Student: The site on this actinomycete thymidylate kinase mixes hydrophobic side chains with glutamates and arginines. How does a binder cover oily surface when charged groups nearby need water or a partner?

The target sequence is: MLAERFLRQGLPGRRHLPATAHRRGGHRAVPHHRTAPVADHPAPLMTNGLFIAVEGPNGVGKTTTAARLADRLRASGSAVHVTTEPSGTALGKLIRATESSLTGRALALAVAADRYAHIETEIAPALAAGMTVISDRYVQSSLVLQRLDGLPVREIWHYNAHVPPASLSFYLYHTPQVLRQRLDLRARRSRLEAAGSPEQEIALYEEAFAFLAARGWRQALINCRGLDPDGVATRLLRHLEQLGT

The starting minibinder, 66 residues long, is: MKKSFMEKLFESDDPHKELKIYAFKKIKKLLKGDKELEEELFKELKNAKSAEEALVVYVKFRKKAR

Predicted starting complex, target first:
Amino acid sequence: MLAERFLRQGLPGRRHLPATAHRRGGHRAVPHHRTAPVADHPAPLMTNGLFIAVEGPNGVGKTTTAARLADRLRASGSAVHVTTEPSGTALGKLIRATESSLTGRALALAVAADRYAHIETEIAPALAAGMTVISDRYVQSSLVLQRLDGLPVREIWHYNAHVPPASLSFYLYHTPQVLRQRLDLRARRSRLEAAGSPEQEIALYEEAFAFLAARGWRQALINCRGLDPDGVATRLLRHLEQLGT
Amino acid sequence: MKKSFMEKLFESDDPHKELKIYAFKKIKKLLKGDKELEEELFKELKNAKSAEEALVVYVKFRKKAR
């Protein structure tokens, strides 16, 4: 069902979000650590809120854009939770603290584990409470950064295949020249930030886009050239209005 | 490789048409005269209804040309 949204027939963009056939969500008093559905497959998120991913190469302005989009949505009456990956949990902090020494498959698995915990403990509860969630990075970042670390796309996907799709994923773009200038101003870079060029990250984001589009994920390309953060947020809001059907 | 699809998207005032032309030219060079793949590429780009769909076609055929 989700795989059909963008590519199969070139259908007009009038699709419902994949609401779920399964609704256990909400704030009902059930022990949440044991509330996994009886079925073995991952349950879609049961919510009225939107789950939005903000993606793009280092230096493109993901964090600023997520914050401005949140401000704009809050100003229009939405409850919004902004988050990031790796998460702020103990596991996410460990991943960030060990980025210089944790590599390859070990890093890929750690990031995937953090993502599943992030979904269960932070993203899903916020959505169930009716909030819109904006995540600065999601699975697309693994499909890019772990490729730079030498892993094949199918292996990276295998580790992440049970994550719920975002309601909409935004891929921010800027010129390699601007991205390089912004990165040159940073006092510090992670190992993977130093390993890739803007051109390489852009190309890998193109591949991640196509990979997830083939799997029915709803995604949009956002050209940030000539736009300040409010202009970028306006572009995102237009896409969200179209998604709302 | 100096200019990506997304860089071309950034430069274009009419991204739907210009991106299809860019994608066809870029991949045609890589196909080295394979007329079947060129025809498939043309057909799929013609049917793409957005920059996003054109990107998917571009990536698909870039992989086939490898």

Tutor: It begins with its first and fourth helices against the target, the fourth reaching from target Leu221 and Phe209 to Glu206 and Glu207. All structures and binding changes here are computed predictions, not laboratory measurements.

Student: The first trial is Tyr58Lys, in the binder's fourth helix. The tyrosine only grazes target Glu206. What happens?

Tutor: The calculation strongly favors it, and it becomes the running best. Lys58 lies against Glu206 and forms a salt bridge, so charge pairing probably explains the gain. The binder also shifts, and its Met6 loses contact with target Tyr173, Ile202 and Glu206, so the bridge may not be the whole story.

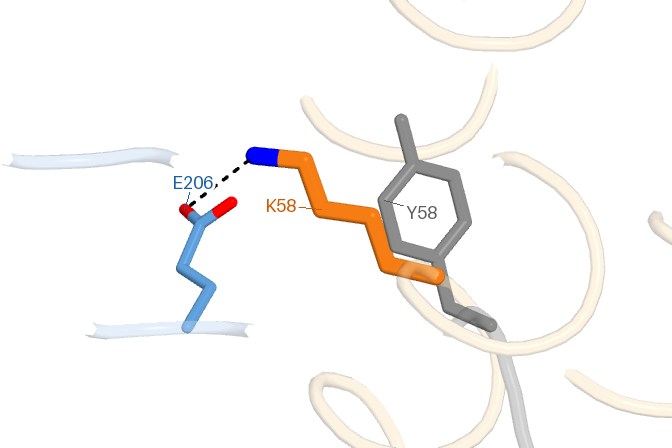
Tyr58Lys is shown with target Glu206, with the old side chain gray, the new one orange and the target blue. Only one of the repeated predictions is pictured each time, with dashes for its possible hydrogen bonds; the discussion ignores those that don't recur across predictions.

Student: Next come Lys2Ser and Glu11Lys in binder loops, with Lys26Glu in the second helix. None of the old residues keeps in contact with the target.

Tutor: Together they are favored, and all three carry forward. Ser2 and Lys11 make no lasting contact, while Glu26 sits near target Glu206, a like charge that should repel it. The contacts don't explain this gain, and no single replacement can take the credit.

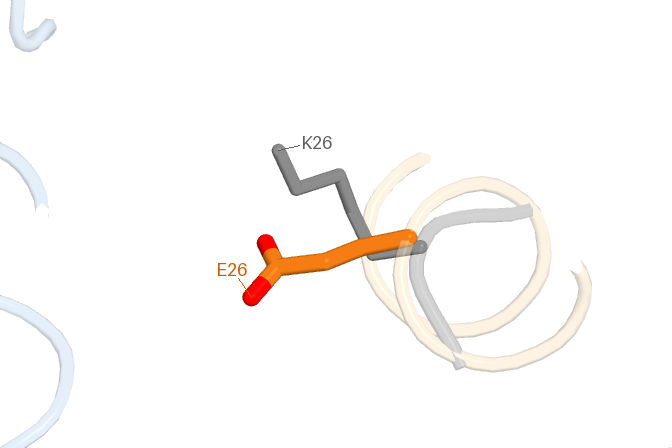
Lys26Glu is shown, with no target residue close enough to draw.

Student: What about Glu18Asp, Ala51Gly and Arg66Ile? Binder Glu18, in the second helix, forms a salt bridge with target Arg225. Ala51, in the fourth, brushes target Leu221. Arg66, at the binder's tail, pairs with target Glu207 but lies near target Arg147.

Tutor: This set is disfavored, so the running best stands. Gly51 still brushes Leu221, but both salt bridges disappear. Aspartate may be too short to reach, isoleucine has no charge, and glycine can loosen a helix. Any of these could contribute.

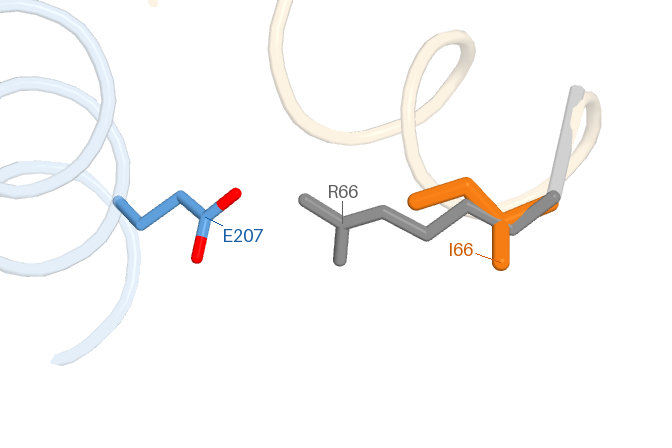
Arg66Ile is shown with target Glu207.

Student: And Lys28Ala, in the binder's second helix, where the lysine has no stable target partner?

Tutor: The calculation is about indifferent, and Lys28 stays. Alanine finds no partner either.

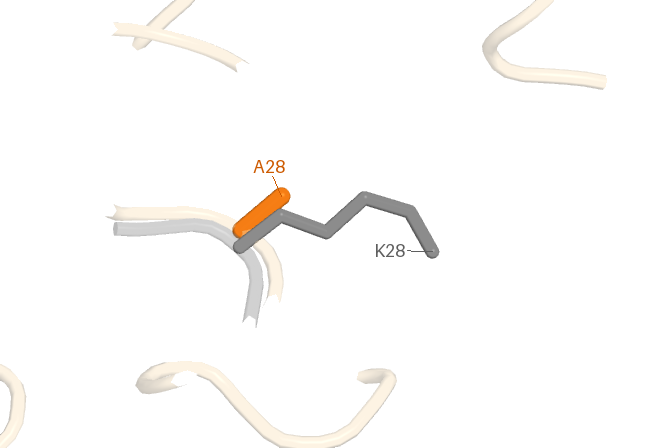
Lys28Ala is shown, with no target residue within drawing range.

Student: How does Asn47Ala fare? That asparagine, in the binder's third helix, doesn't consistently touch the target.

Tutor: It comes out roughly level and isn't kept. Ala47 also stays off the interface, which probably explains why little changes.

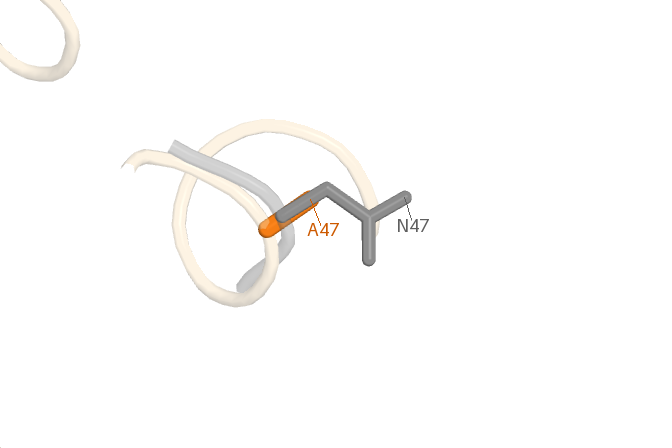
Asn47Ala is shown, with no target residue near enough to include.

Student: Then there is Leu55Gln, in the binder's fourth helix. The leucine rests against target Glu206, Phe209 and Leu221.

Tutor: The calculation disfavors it, and leucine stays. Gln55 still meets Glu206 and Leu221 but loses Phe209. A polar amide is probably a poor substitute for hydrocarbon beside that aromatic ring.

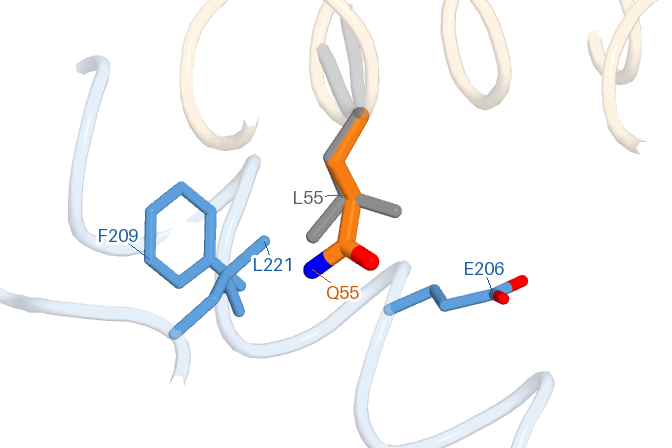
Leu55Gln is shown with target Glu206, Phe209 and Leu221.

Student: What does Asp34Asn do, in a binder loop where the aspartate has no lasting target contact?

Tutor: The result is essentially neutral, so Asp34 remains. Asparagine doesn't engage the target either, and this charge seems to matter little.

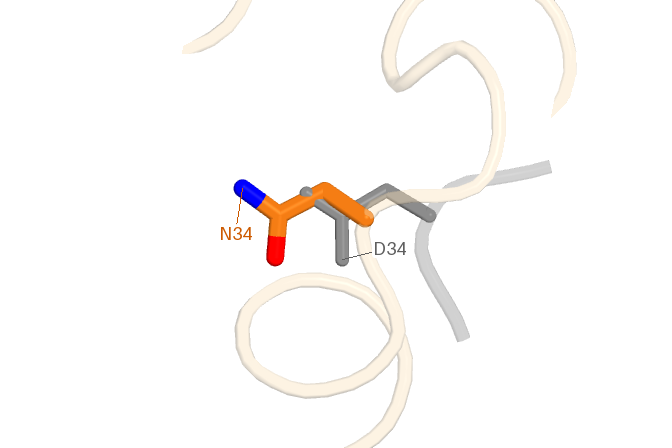
Asp34Asn is shown, with no target residue close enough to draw.

Student: What of Leu55Ala, replacing the binder leucine that lies against target Glu206, Phe209 and Leu221?

Tutor: It is strongly disfavored and is dropped. Ala55 keeps only a glancing contact with Leu221. A methyl group probably cannot fill the space that leucine occupies.

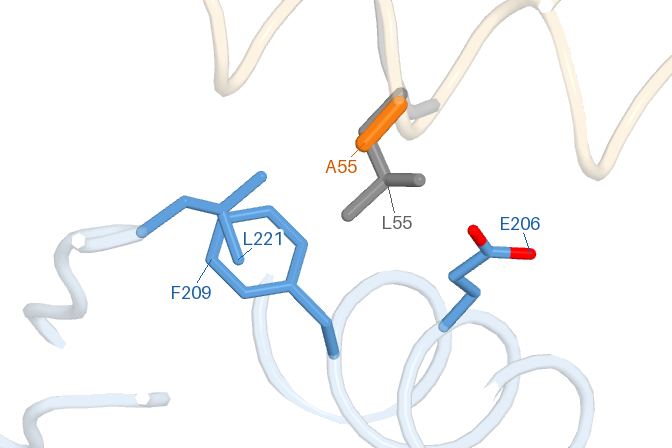
Leu55Ala is shown with target Glu206, Phe209 and Leu221.

Student: And Ala51Val, in the binder's fourth helix, where alanine only just reaches target Leu221?

Tutor: Valine is disfavored, so Ala51 stays. Val51 actually sits more fully against Leu221, so the contacts alone don't explain the loss. Perhaps its branching near the backbone suits the helix poorly or crowds this spot.

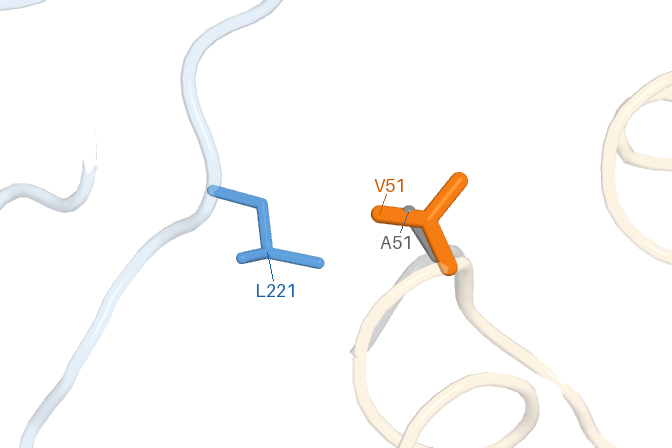
Ala51Val is shown with target Leu221.

Student: The next trial pairs Ala51Phe with Glu52Gln. Binder Ala51 skims target Leu221. Its neighbor Glu52 lies against target Phe209, Ala220 and Leu221, and hydrogen-bonds to the Leu221 backbone.

Tutor: The calculation strongly disfavors the pair, and neither is kept. The binder can't be placed reliably, so its new contacts are unknown. Phenylalanine might be too bulky, or glutamine might alter the backbone hydrogen bond, but the trial can't separate them.

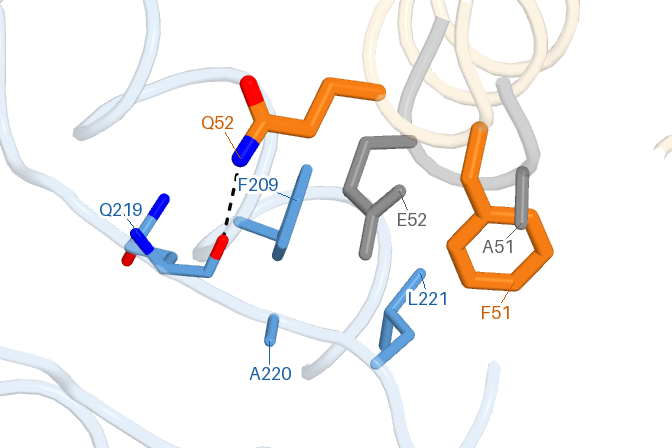
Ala51Phe and Glu52Gln are shown with target Phe209, Gln219, Ala220 and Leu221.

Student: How about Leu55Phe? Again, the binder's leucine touches target Glu206, Phe209 and Leu221.

Tutor: That is strongly disfavored, and the running best is unchanged. Phe55 contacts Glu206 and Leu221 but loses Phe209, as glutamine and alanine do. Hydrophobicity alone seems insufficient: leucine's size and shape probably let it meet all three.

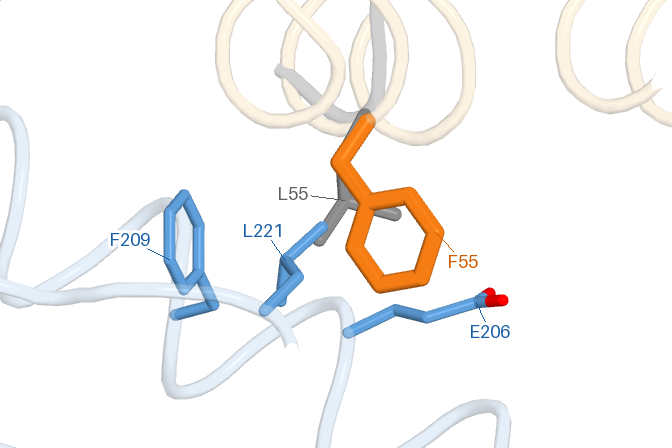
Leu55Phe is shown with target Glu206, Phe209 and Leu221.

Student: Next are Tyr22Gln in the binder's second helix and Lys63Glu in its fourth. Neither old residue holds a target contact.

Tutor: The calculation favors this pair, and both join the running best. Neither new residue makes a lasting contact, so the interface offers no direct explanation. Effects on the binder's fold or overall charge are possible, but we can't assign the gain to either replacement.

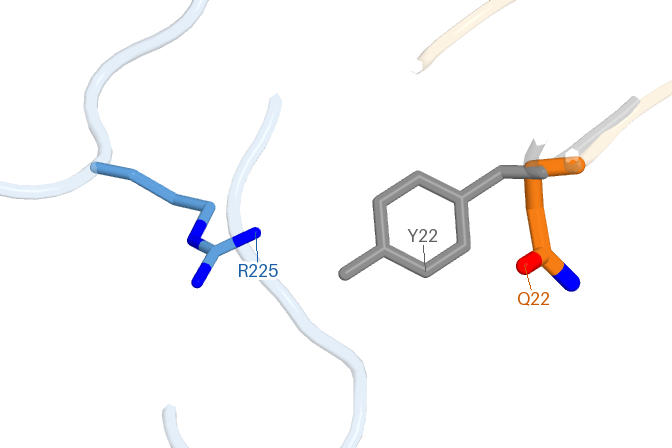
Tyr22Gln is shown with target Arg225.

Student: What about Glu40Gln with Phe42Tyr, in the binder's third helix? Neither original has a regular target partner.

Tutor: There is no clear preference, and both are left behind. The new side chains likewise stay out of the interface.

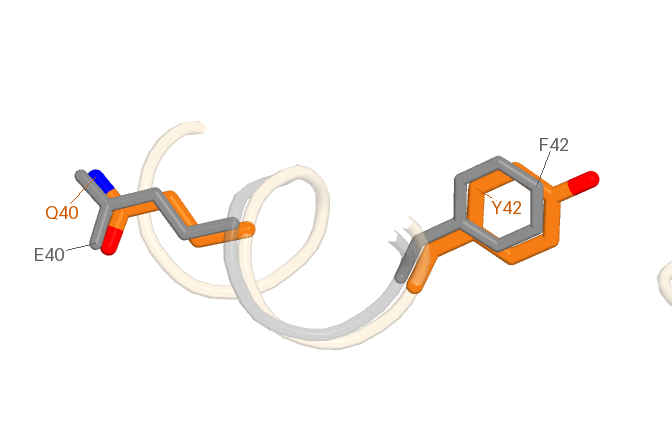
Glu40Gln and Phe42Tyr are shown, with no target residue within drawing range.

Student: Asp34Asn comes up again, on the present running best. The binder's loop aspartate still lacks a stable target contact.

Tutor: Again it is about neutral and isn't adopted. Asn34 gains no partner. Elsewhere, binder Arg62 settles against target Ala203, without evident predicted benefit.

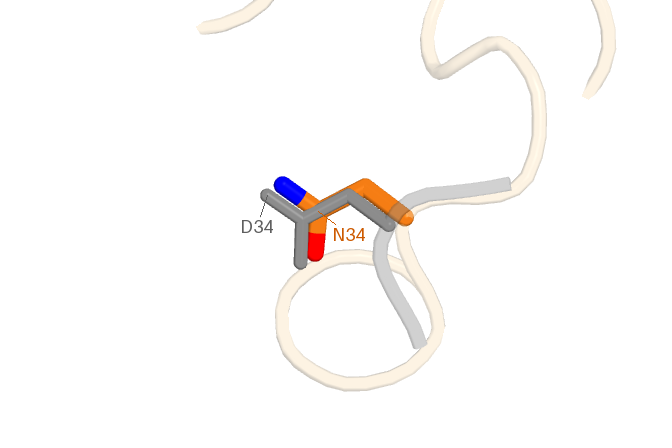
Asp34Asn is shown, with no target residue near enough to include.

Student: And Phe5Leu in the binder's first helix, with Asn47Ala in its third? Phe5 has a backbone hydrogen bond to target Glu206 in the starting design, but neither residue steadily touches the target in the running best.

Tutor: The calculation sees little difference, so neither carries forward. Leu5 and Ala47 make no persistent contact, which fits that result.

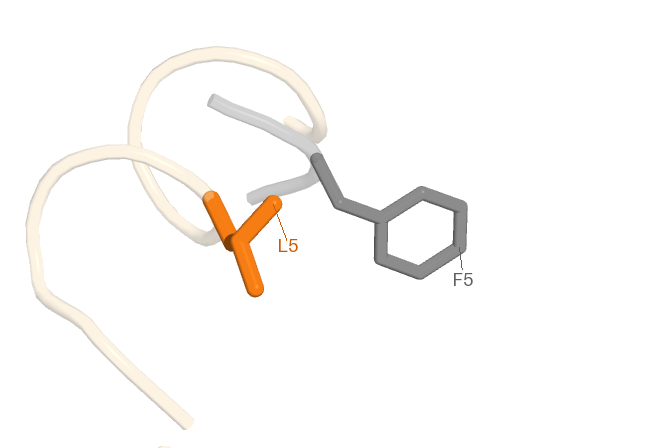
Phe5Leu is shown, with no target residue close enough to draw.

Student: Which design is best overall?

Tutor: The one carrying Lys2Ser, Glu11Lys, Tyr22Gln, Lys26Glu, Tyr58Lys and Lys63Glu. The calculation strongly favors it over the start, and its interface is predicted with confidence.

Its sequence is: MSKSFMEKLFKSDDPHKELKIQAFKEIKKLLKGDKELEEELFKELKNAKSAEEALVVKVKFREKAR

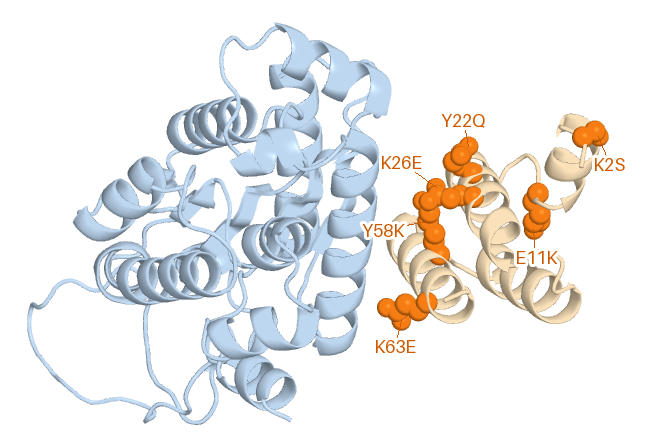
The final complex is shown with the target pale blue, the binder pale orange and side chains that differ from the start as orange spheres.

Student: So what does this target want from a binder?

Tutor: The predictions favor a helix that offers positive charges to the target's glutamates and a close fit to its hydrophobic patch. Binder Lys58 pairs with target Glu206, Arg66 with Glu207, and Arg62 with both, though only the lysine is tested alone. From another helix, binder Glu18 pairs with target Arg225.

At the patch, the predictions favor leucine at binder position 55, against target Phe209 and Leu221, and a small alanine at 51. Binder Val56 and Val59 extend the modelled packing, while Glu52 hydrogen-bonds to the target's backbone.

They disfavor making position 55 smaller, polar or aromatic, and putting valine at 51. Less certainly, since those replacements come in groups, they also argue against disturbing Glu52 or giving up the salt bridges of Glu18 and Arg66.